The starting design is a 65-residue minibinder that has no dependable placement on its target, a MarR family transcriptional regulator. All structures and binding outcomes described here come from computation, not measurement.

Target sequence: MGRTPFQFEGDYAAVSQDEYKRRARDSRFDYAHRIEYAAMGWANQIGHAEFPPGELNKILADKDGRVPSHNAVNNHIRKAKGWGFIEMESNRRCLVLPMYHFQKGIGDRTCDEHGVRPYKRFRP

Starting binder sequence: QDFEFPENGSVILILTDEELEIFLKMQEKYKKEYGMSSKEAFAASYDYLLSEGFKNMIVLYFPKH

The predicted pose of the binder on its target:
């Protein structure tokens, strides 16, 4: 396995992705923030968080376990886009982190919703 | 298409709990046993996880303002 040396001038942190999954399910947060947390919690190394049909709705259940409608989730996504939490091409099937979160990692994850392939280390 | 990591930015790693547990242990080891600075240990811990097969870690890169 190849190694990619980190070289950066700015600040740094490591954060728990599982914590973002927990926060996305936490009905105490506004839905626009829960959308952001879901994007962070399920993102792959290219910044795309794909969900099976209806799964994002289930993640966003309210305090009583009621699942928001497709239209409600679409409105939450639109609000999160307006705040700059997620990219404009985001939808219920794939939330996309802002472009400065785009990374060219060495992993093998993709995004079928947006037709994105992983960075190839070597292509014969 | 291709987007290279800009070296002049800040980094946030988003790690699963398993990755984070290993990362924090290695970061402490690199600081205490190898005398690395906190930044050096951070980078070395990422490289260690890569060498152990954790190839799908999420790296958020924030360009310098």
């Amino acid at each position: 396995m190849g190694r990619t040396p980190f070289q950066f001038e700015g600040d740094y942190a490591a954060v728990s992705q599982d914590e973002y999954k927990r926060r996305a399910r936490d009905s105490r947060f506004d839905y626009a923030h829960r959308i952001e947390y879901a994007a962070m919690g399920w993102a792959n190394q290219i910044g795309h968080a794909e969900f099976p049909p209806g799964e994002l709705n289930k993640i966003l259940a309210d305090k009583d376990g009621r699942v928001p409608s497709h239209n409600a989730v679409n409105n939450h996504i639109r609000k999160a886009k307006g705040w700059g939490f997620i990219e404009m091409e985001s939808n219920r099937r794939c939330l996309v982190l802002p472009m400065y979160h785009f990374q060219k990692g060495i992993g093998d994850r993709t995004c079928d919703e947006h037709g994105v392939r992983p960075y190839k280390r070597f292509r014969p | 298409q291709d987007f290279e990591f800009p070296e002049n930015g800040s980094v946030i790693l988003i790690l699963t709990d398993e990755e984070l547990e290993i990362f924090l242990k290695m970061q402490e080891k690199y600081k205490k046993e190898y005398g690395m600075s906190s930044k050096e240990a951070f980078a070395a811990s990422y490289d260690y996880l890569l060498s152990e097969g954790f190839k799908n870690m999420i790296v958020l890169y924030f360009p310098k303002h």

Each step mutates the binder and is compared with the baseline, the best design up to that point. The first combines Ile12Val, in the first strand, with Lys39Tyr, in the second helix, and predicted affinity falls. Neither design docks reliably, so contacts cannot explain the difference.

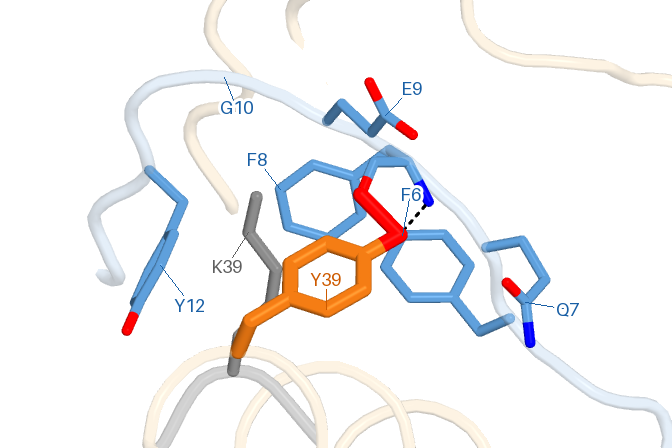
Lys39Tyr near target Phe8 and Tyr12, with the old side chain gray, the new one orange and target residues blue. These views use one predicted model apiece and draw its polar contacts as dashes; the text counts only contacts that most of the models share.

With Val11Trp in the first strand and Asp17Arg in the first helix, the binder is predicted to bind more weakly. The added bulk and reversed charge leave its position just as uncertain.

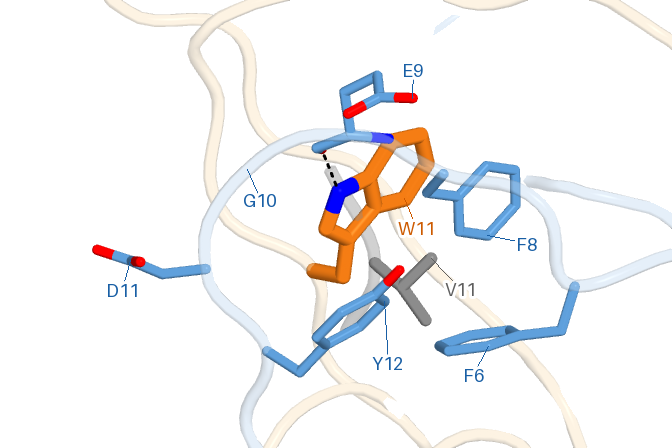
Val11Trp with target Phe8, Asp11 and Tyr12.

Ile14Thr alone is inferior by the score. It makes the first strand more polar, but there is still no defined interface to interpret.

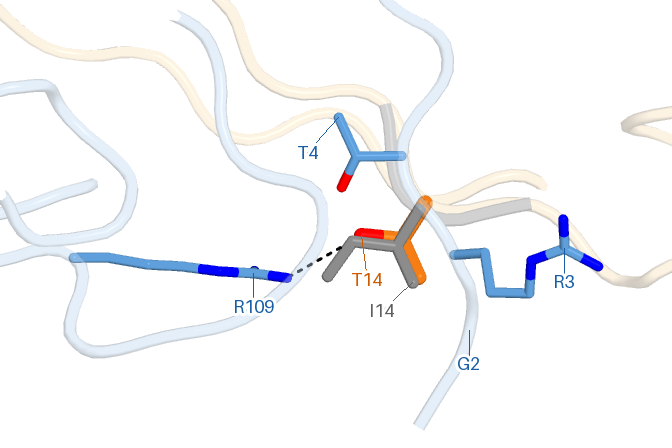
Ile14Thr near target Arg3 and Thr4, with the two designs superimposed.

Asn56Asp and Tyr61Lys together raise predicted affinity and become the baseline. A credible pose now emerges, in which Asp56, in a loop, rests against target Gln45, while Lys61, in the second strand, grazes target His101 and Gln103. This step cannot apportion the gain between them.

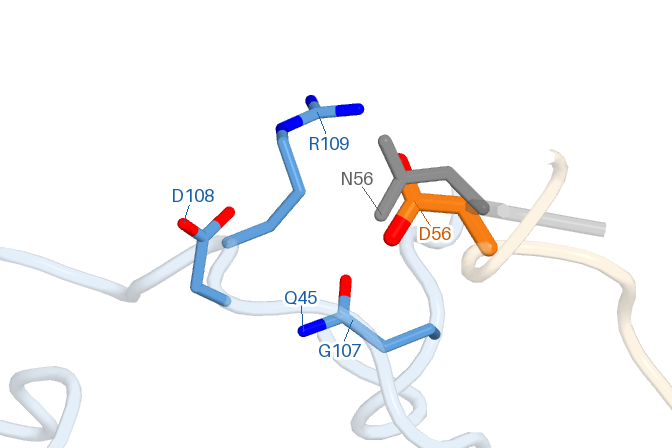
Asn56Asp with target Gln45, Gly107, Asp108 and Arg109.

Lys55Ile sharply decreases predicted affinity. Lys55 lies against target Ile106 and Gly107 and shares a backbone hydrogen bond with the glycine, whereas the mutant has no reliable pose. Isoleucine branches close to the backbone and may not suit the loop shape that this bond requires.

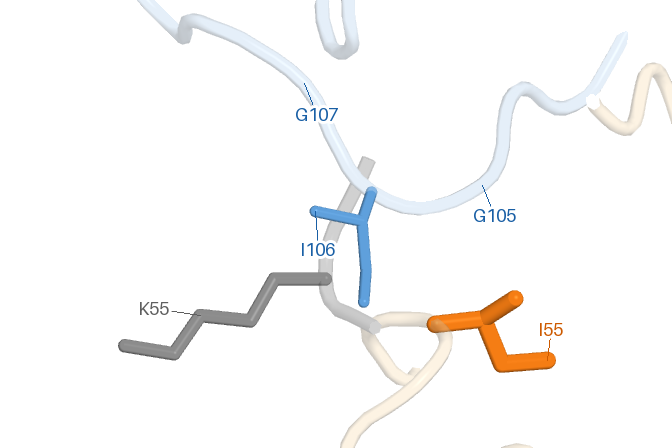
Lys55Ile with target Gly105, Ile106 and Gly107.

The reversion Asp56Asn is predicted to bind more weakly. The defined pose is lost, including the contact with target Gln45, although Lys61 is still present. Because the two side chains are similar in size, the carboxylate of Asp56 probably matters.

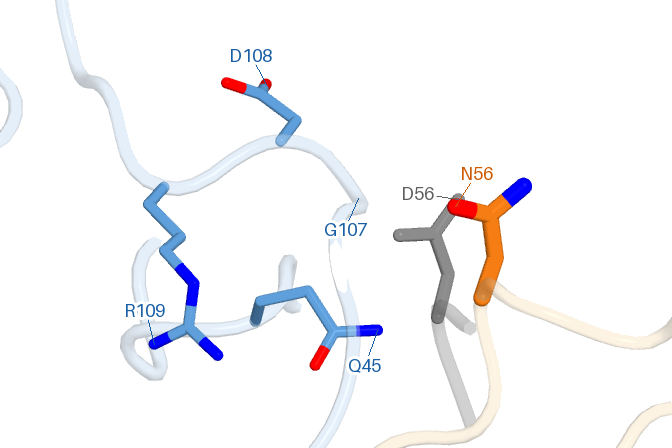
Asp56Asn with target Gln45, Gly107, Asp108 and Arg109.

Predicted affinity drops steeply with Asp2Lys, Phe42Trp and Ile58Tyr. In the baseline, Asp2 makes no lasting contact, Phe42 packs against target Phe6, Phe8 and Tyr12 through Ala14, and Ile58 meets target Ala43 and Phe102. The variant no longer docks convincingly, perhaps because the larger rings crowd these sites.

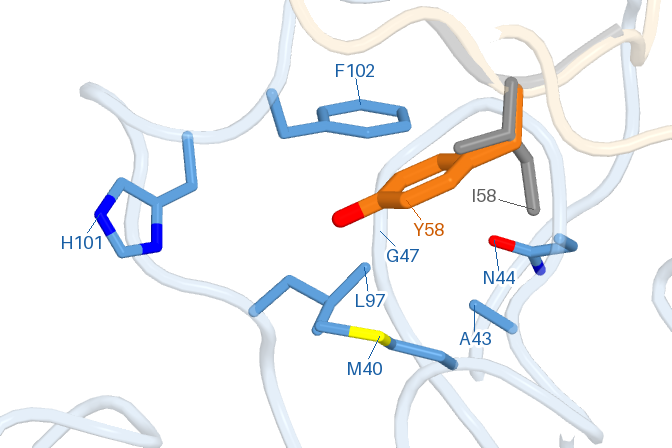
Ile58Tyr near target Ala43, Asn44 and Phe102, with the two designs superimposed.

Leu15Gln, in the loop after the first strand, greatly increases predicted affinity and is carried forward. Leu15 forms backbone hydrogen bonds with target Val15 and Gln17, but Gln15 only brushes target Gln17 and Asp18, and the pose shifts. Binder Glu7, Gly9 and Ser10 lose hydrogen bonds to target residues 9 to 11, while binder Asn8 gains a backbone pairing with target Asp11. Binder Phe3 now reaches target Arg23, and binder Phe5 reaches target Met40. The benefit seems to come from realigning the strand, since glutamine itself touches so little.

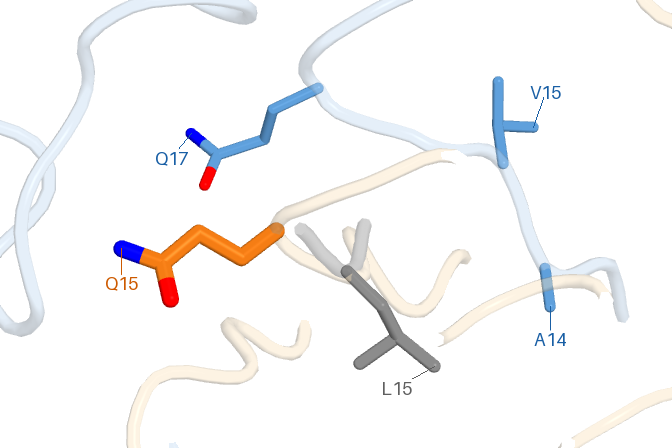
Leu15Gln with target Ala14, Val15 and Gln17.

The combination of Leu13Ile, Glu18Lys and Lys61Leu is far inferior by the score. Baseline Leu13 packs against target Gln17, Tyr20 and Met40, Glu18 sits near the like charge of target Asp18, and Lys61 is peripheral. Lysine at position 18 might be expected to relieve repulsion, yet the pose becomes uncertain. Altered packing at position 13 is one possible cause.

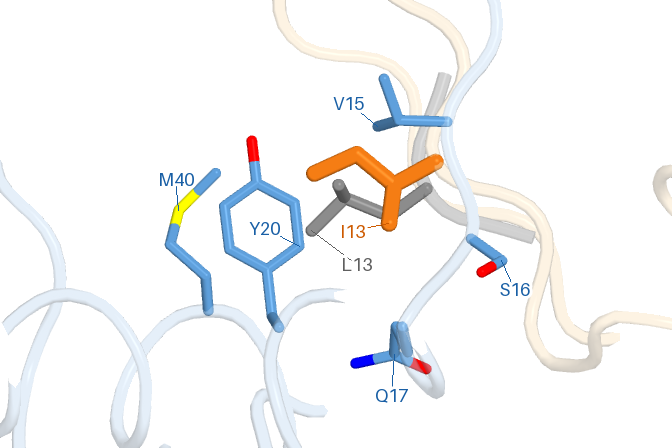
Leu13Ile with target Gln17, Tyr20 and Met40.

Ile14His, Gln15Leu and Ile58Val give a binder predicted to bind much more weakly. In the baseline, Ile14 has taken over the backbone bonds to target Val15 and Gln17, Gln15 makes only light contact, and Ile58 lies along target Ala43 through Gln45. No dependable pose survives. Restoring Leu15 plausibly undoes the earlier gain, though the other two mutations may contribute.

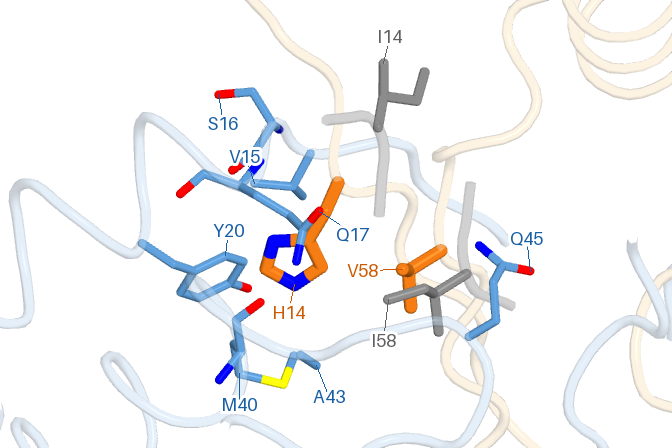
Ile58Val and Ile14His near target Val15, Gln17, Ala43 and Gln45, with the two designs superimposed.

Predicted affinity rises with Ser10Thr, Ile14Thr and Lys61Val, and all three enter the baseline. Thr10 keeps the packing on target Phe8 and the backbone bonds to target Asp11 and Ala13. Thr14 keeps those to target Val15 and Gln17, and Val61 remains marginal, near target Tyr100 and His101. Binder Ile12 moves from target Phe8 to Phe6, binder Ala43 also gains Phe6, and binder Leu13 gains target Val15. Threonine and valine favor strands and may steady this arrangement. Ile14Thr was unfavorable in the starting design, so either its effect depends on context or its companions outweigh it.

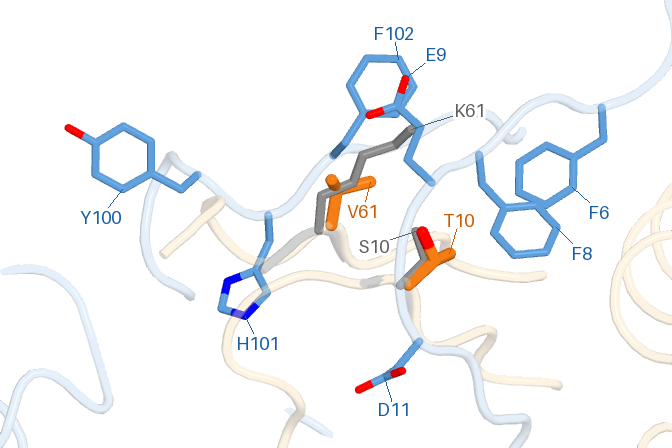
Ser10Thr and Lys61Val with target Phe8, Asp11, Tyr100 and His101.

Phe42His causes a large fall in predicted affinity. From the second helix, Phe42 covers target Phe8, Tyr12, Ala13 and Ala14, whereas the mutant finds no consistent placement. The smaller, more polar ring is probably a poor match for this hydrophobic patch.

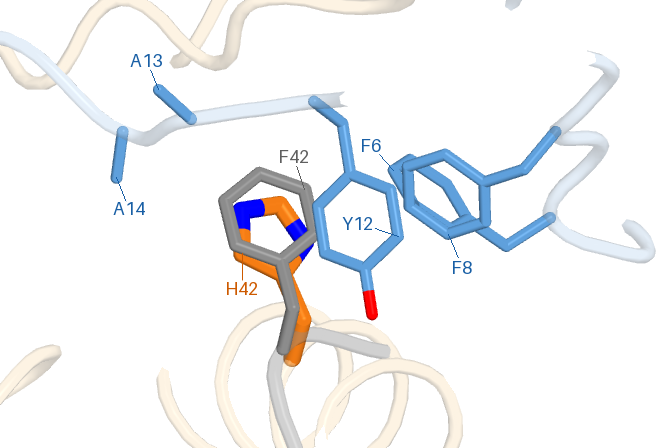
Phe42His with target Phe8, Tyr12, Ala13 and Ala14.

Tyr46Arg, one helical turn along, is also predicted to bind far more weakly. Tyr46 packs on target Phe6, but arginine holds no steady contact and the pose shifts. Binder Ile12 and Ala43 lose Phe6 too, and binder Asp47 loses its hydrogen bond to that residue's backbone. The tyrosine ring appears to support a whole cluster of contacts.

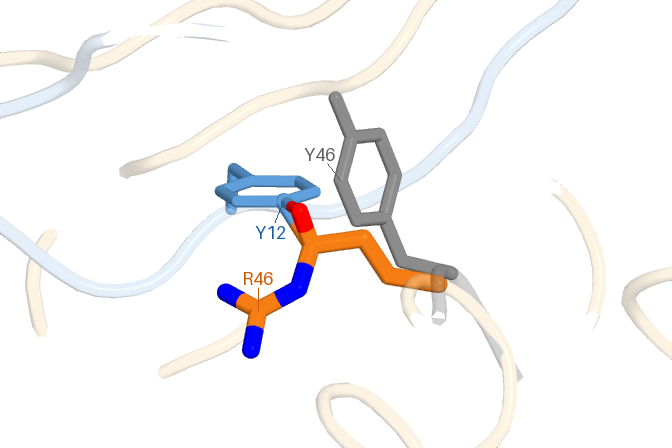
Tyr46Arg near target Tyr12, with the two designs superimposed.

With Gly9Asp, Tyr46Thr and Ile58His, predicted affinity decreases markedly. Gly9 skirts target Glu9 through Asp11, Tyr46 contacts target Phe6, and Ile58 contacts target Ala43 through Gln45, but the variant cannot be placed with confidence. Losing the tyrosine ring again is a likely factor, as is adding an acid beside an acidic stretch of the target.

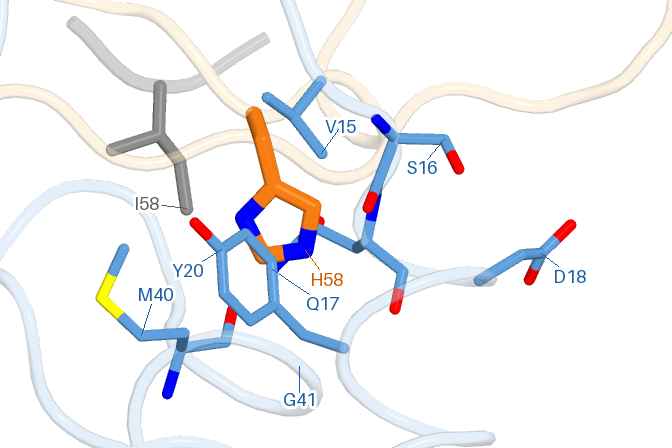
Ile58His near target Tyr20, Met40 and Gly41, with the two designs superimposed.

Asp17Thr with Glu18Asp, both in the first helix, is inferior by the score. Binder Asp17 forms a salt bridge with target Arg22 and a hydrogen bond with target Ser16. Threonine loses both, retaining only a backbone hydrogen bond to target Asp18. Both mutated positions also shed a like-charge approach to that target aspartate, but this relief apparently does not repay the lost polar contacts.

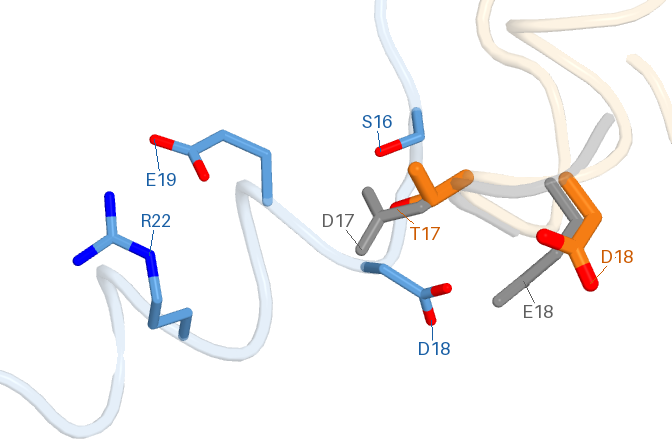
Asp17Thr and Glu18Asp with target Ser16, Asp18 and Arg22.

Leu20Ser and Ala43Pro lower predicted affinity substantially. Leu20, in the first helix, spans target Ala14 through Ser16, while serine reaches only Ser16. Binder Ala43 packs on target Phe6 and Phe8, whereas proline merely grazes target Thr4. Binder Lys39, Phe42 and Asp47 also lose contacts, consistent with proline distorting the second helix.

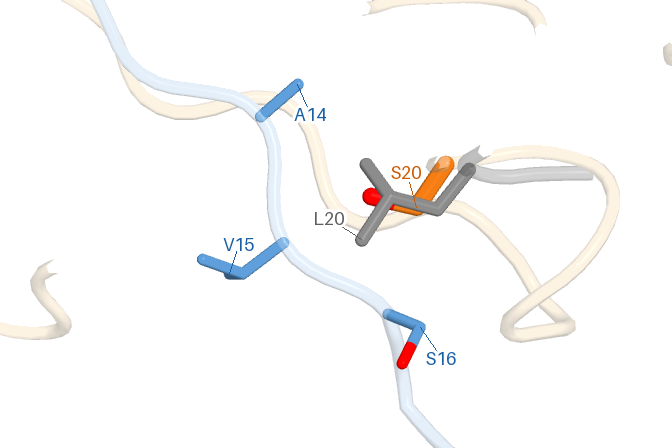
Leu20Ser with target Ala14, Val15 and Ser16.

The pair Leu13Ile and Leu20Phe is predicted to bind much more weakly. Ile13 keeps target Val15 and Gln17 but, unlike leucine, misses target Tyr20 and Met40. Phe20 touches the same residues as Leu20, yet binder Ile12 and Phe42 both lose target Ala14. Isoleucine may lack the reach needed here, and the larger ring may displace its neighbors.

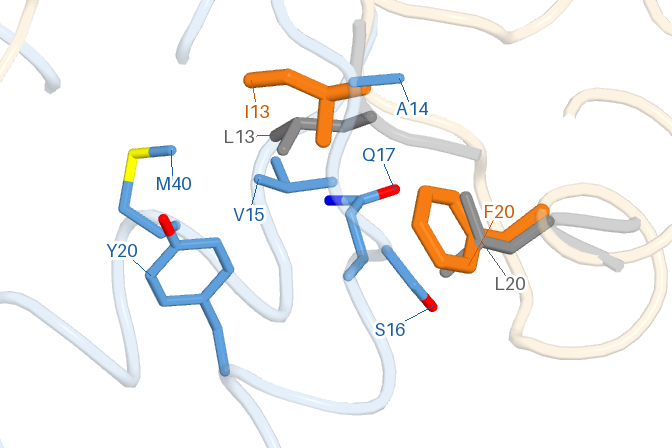
Leu13Ile and Leu20Phe with target Ala14, Val15, Tyr20 and Met40.

The best design overall carries Ser10Thr, Ile14Thr, Leu15Gln, Asn56Asp and Tyr61Val. It has a confidently modelled interface and is predicted to bind far more tightly than the starting design.

Final binder sequence: QDFEFPENGTVILTQTDEELEIFLKMQEKYKKEYGMSSKEAFAASYDYLLSEGFKDMIVLVFPKH

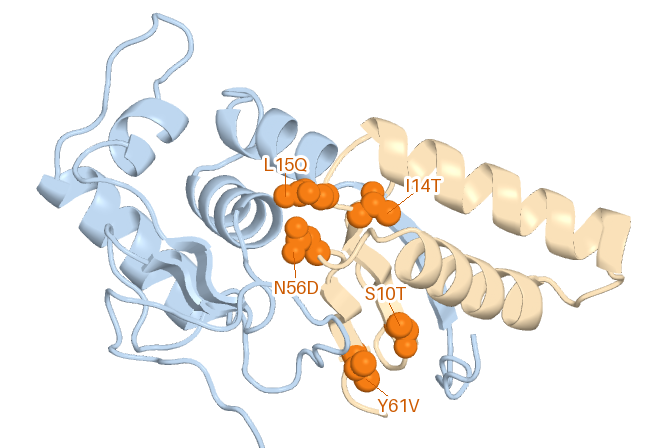
The final complex, with the target pale blue, the binder pale orange and side chains that differ from the start as orange spheres.

For this target, the predictions favor a binder strand that pairs backbone to backbone with target Asp11 through Gln17. Threonine is accommodated at binder positions 10 and 14, and glutamine is preferred to leucine at 15. Beside the strand, aromatic Phe42 and Tyr46, with small Ala43, cover the hydrophobic surface formed by target Phe6, Phe8 and Tyr12 through Ala14. Leu13 reaches target Tyr20 and Met40, Leu20 covers target Ala14 through Ser16, and Ile58 fits along target Ala43 through Gln45, although these three binder positions were only mutated alongside others.

At the edges, the predictions favor Lys55 next to target Gly107, Asp56 next to target Gln45, and an acid at position 17 facing target Arg22. Binder Asp47 also forms a modelled salt bridge with target Arg3. They argue against replacing the rings at 42 and 46 with more polar or charged side chains, and against isoleucine at 55. More tentatively, they disfavor proline in the second helix and changes of size or branching at 13, 20 and 58.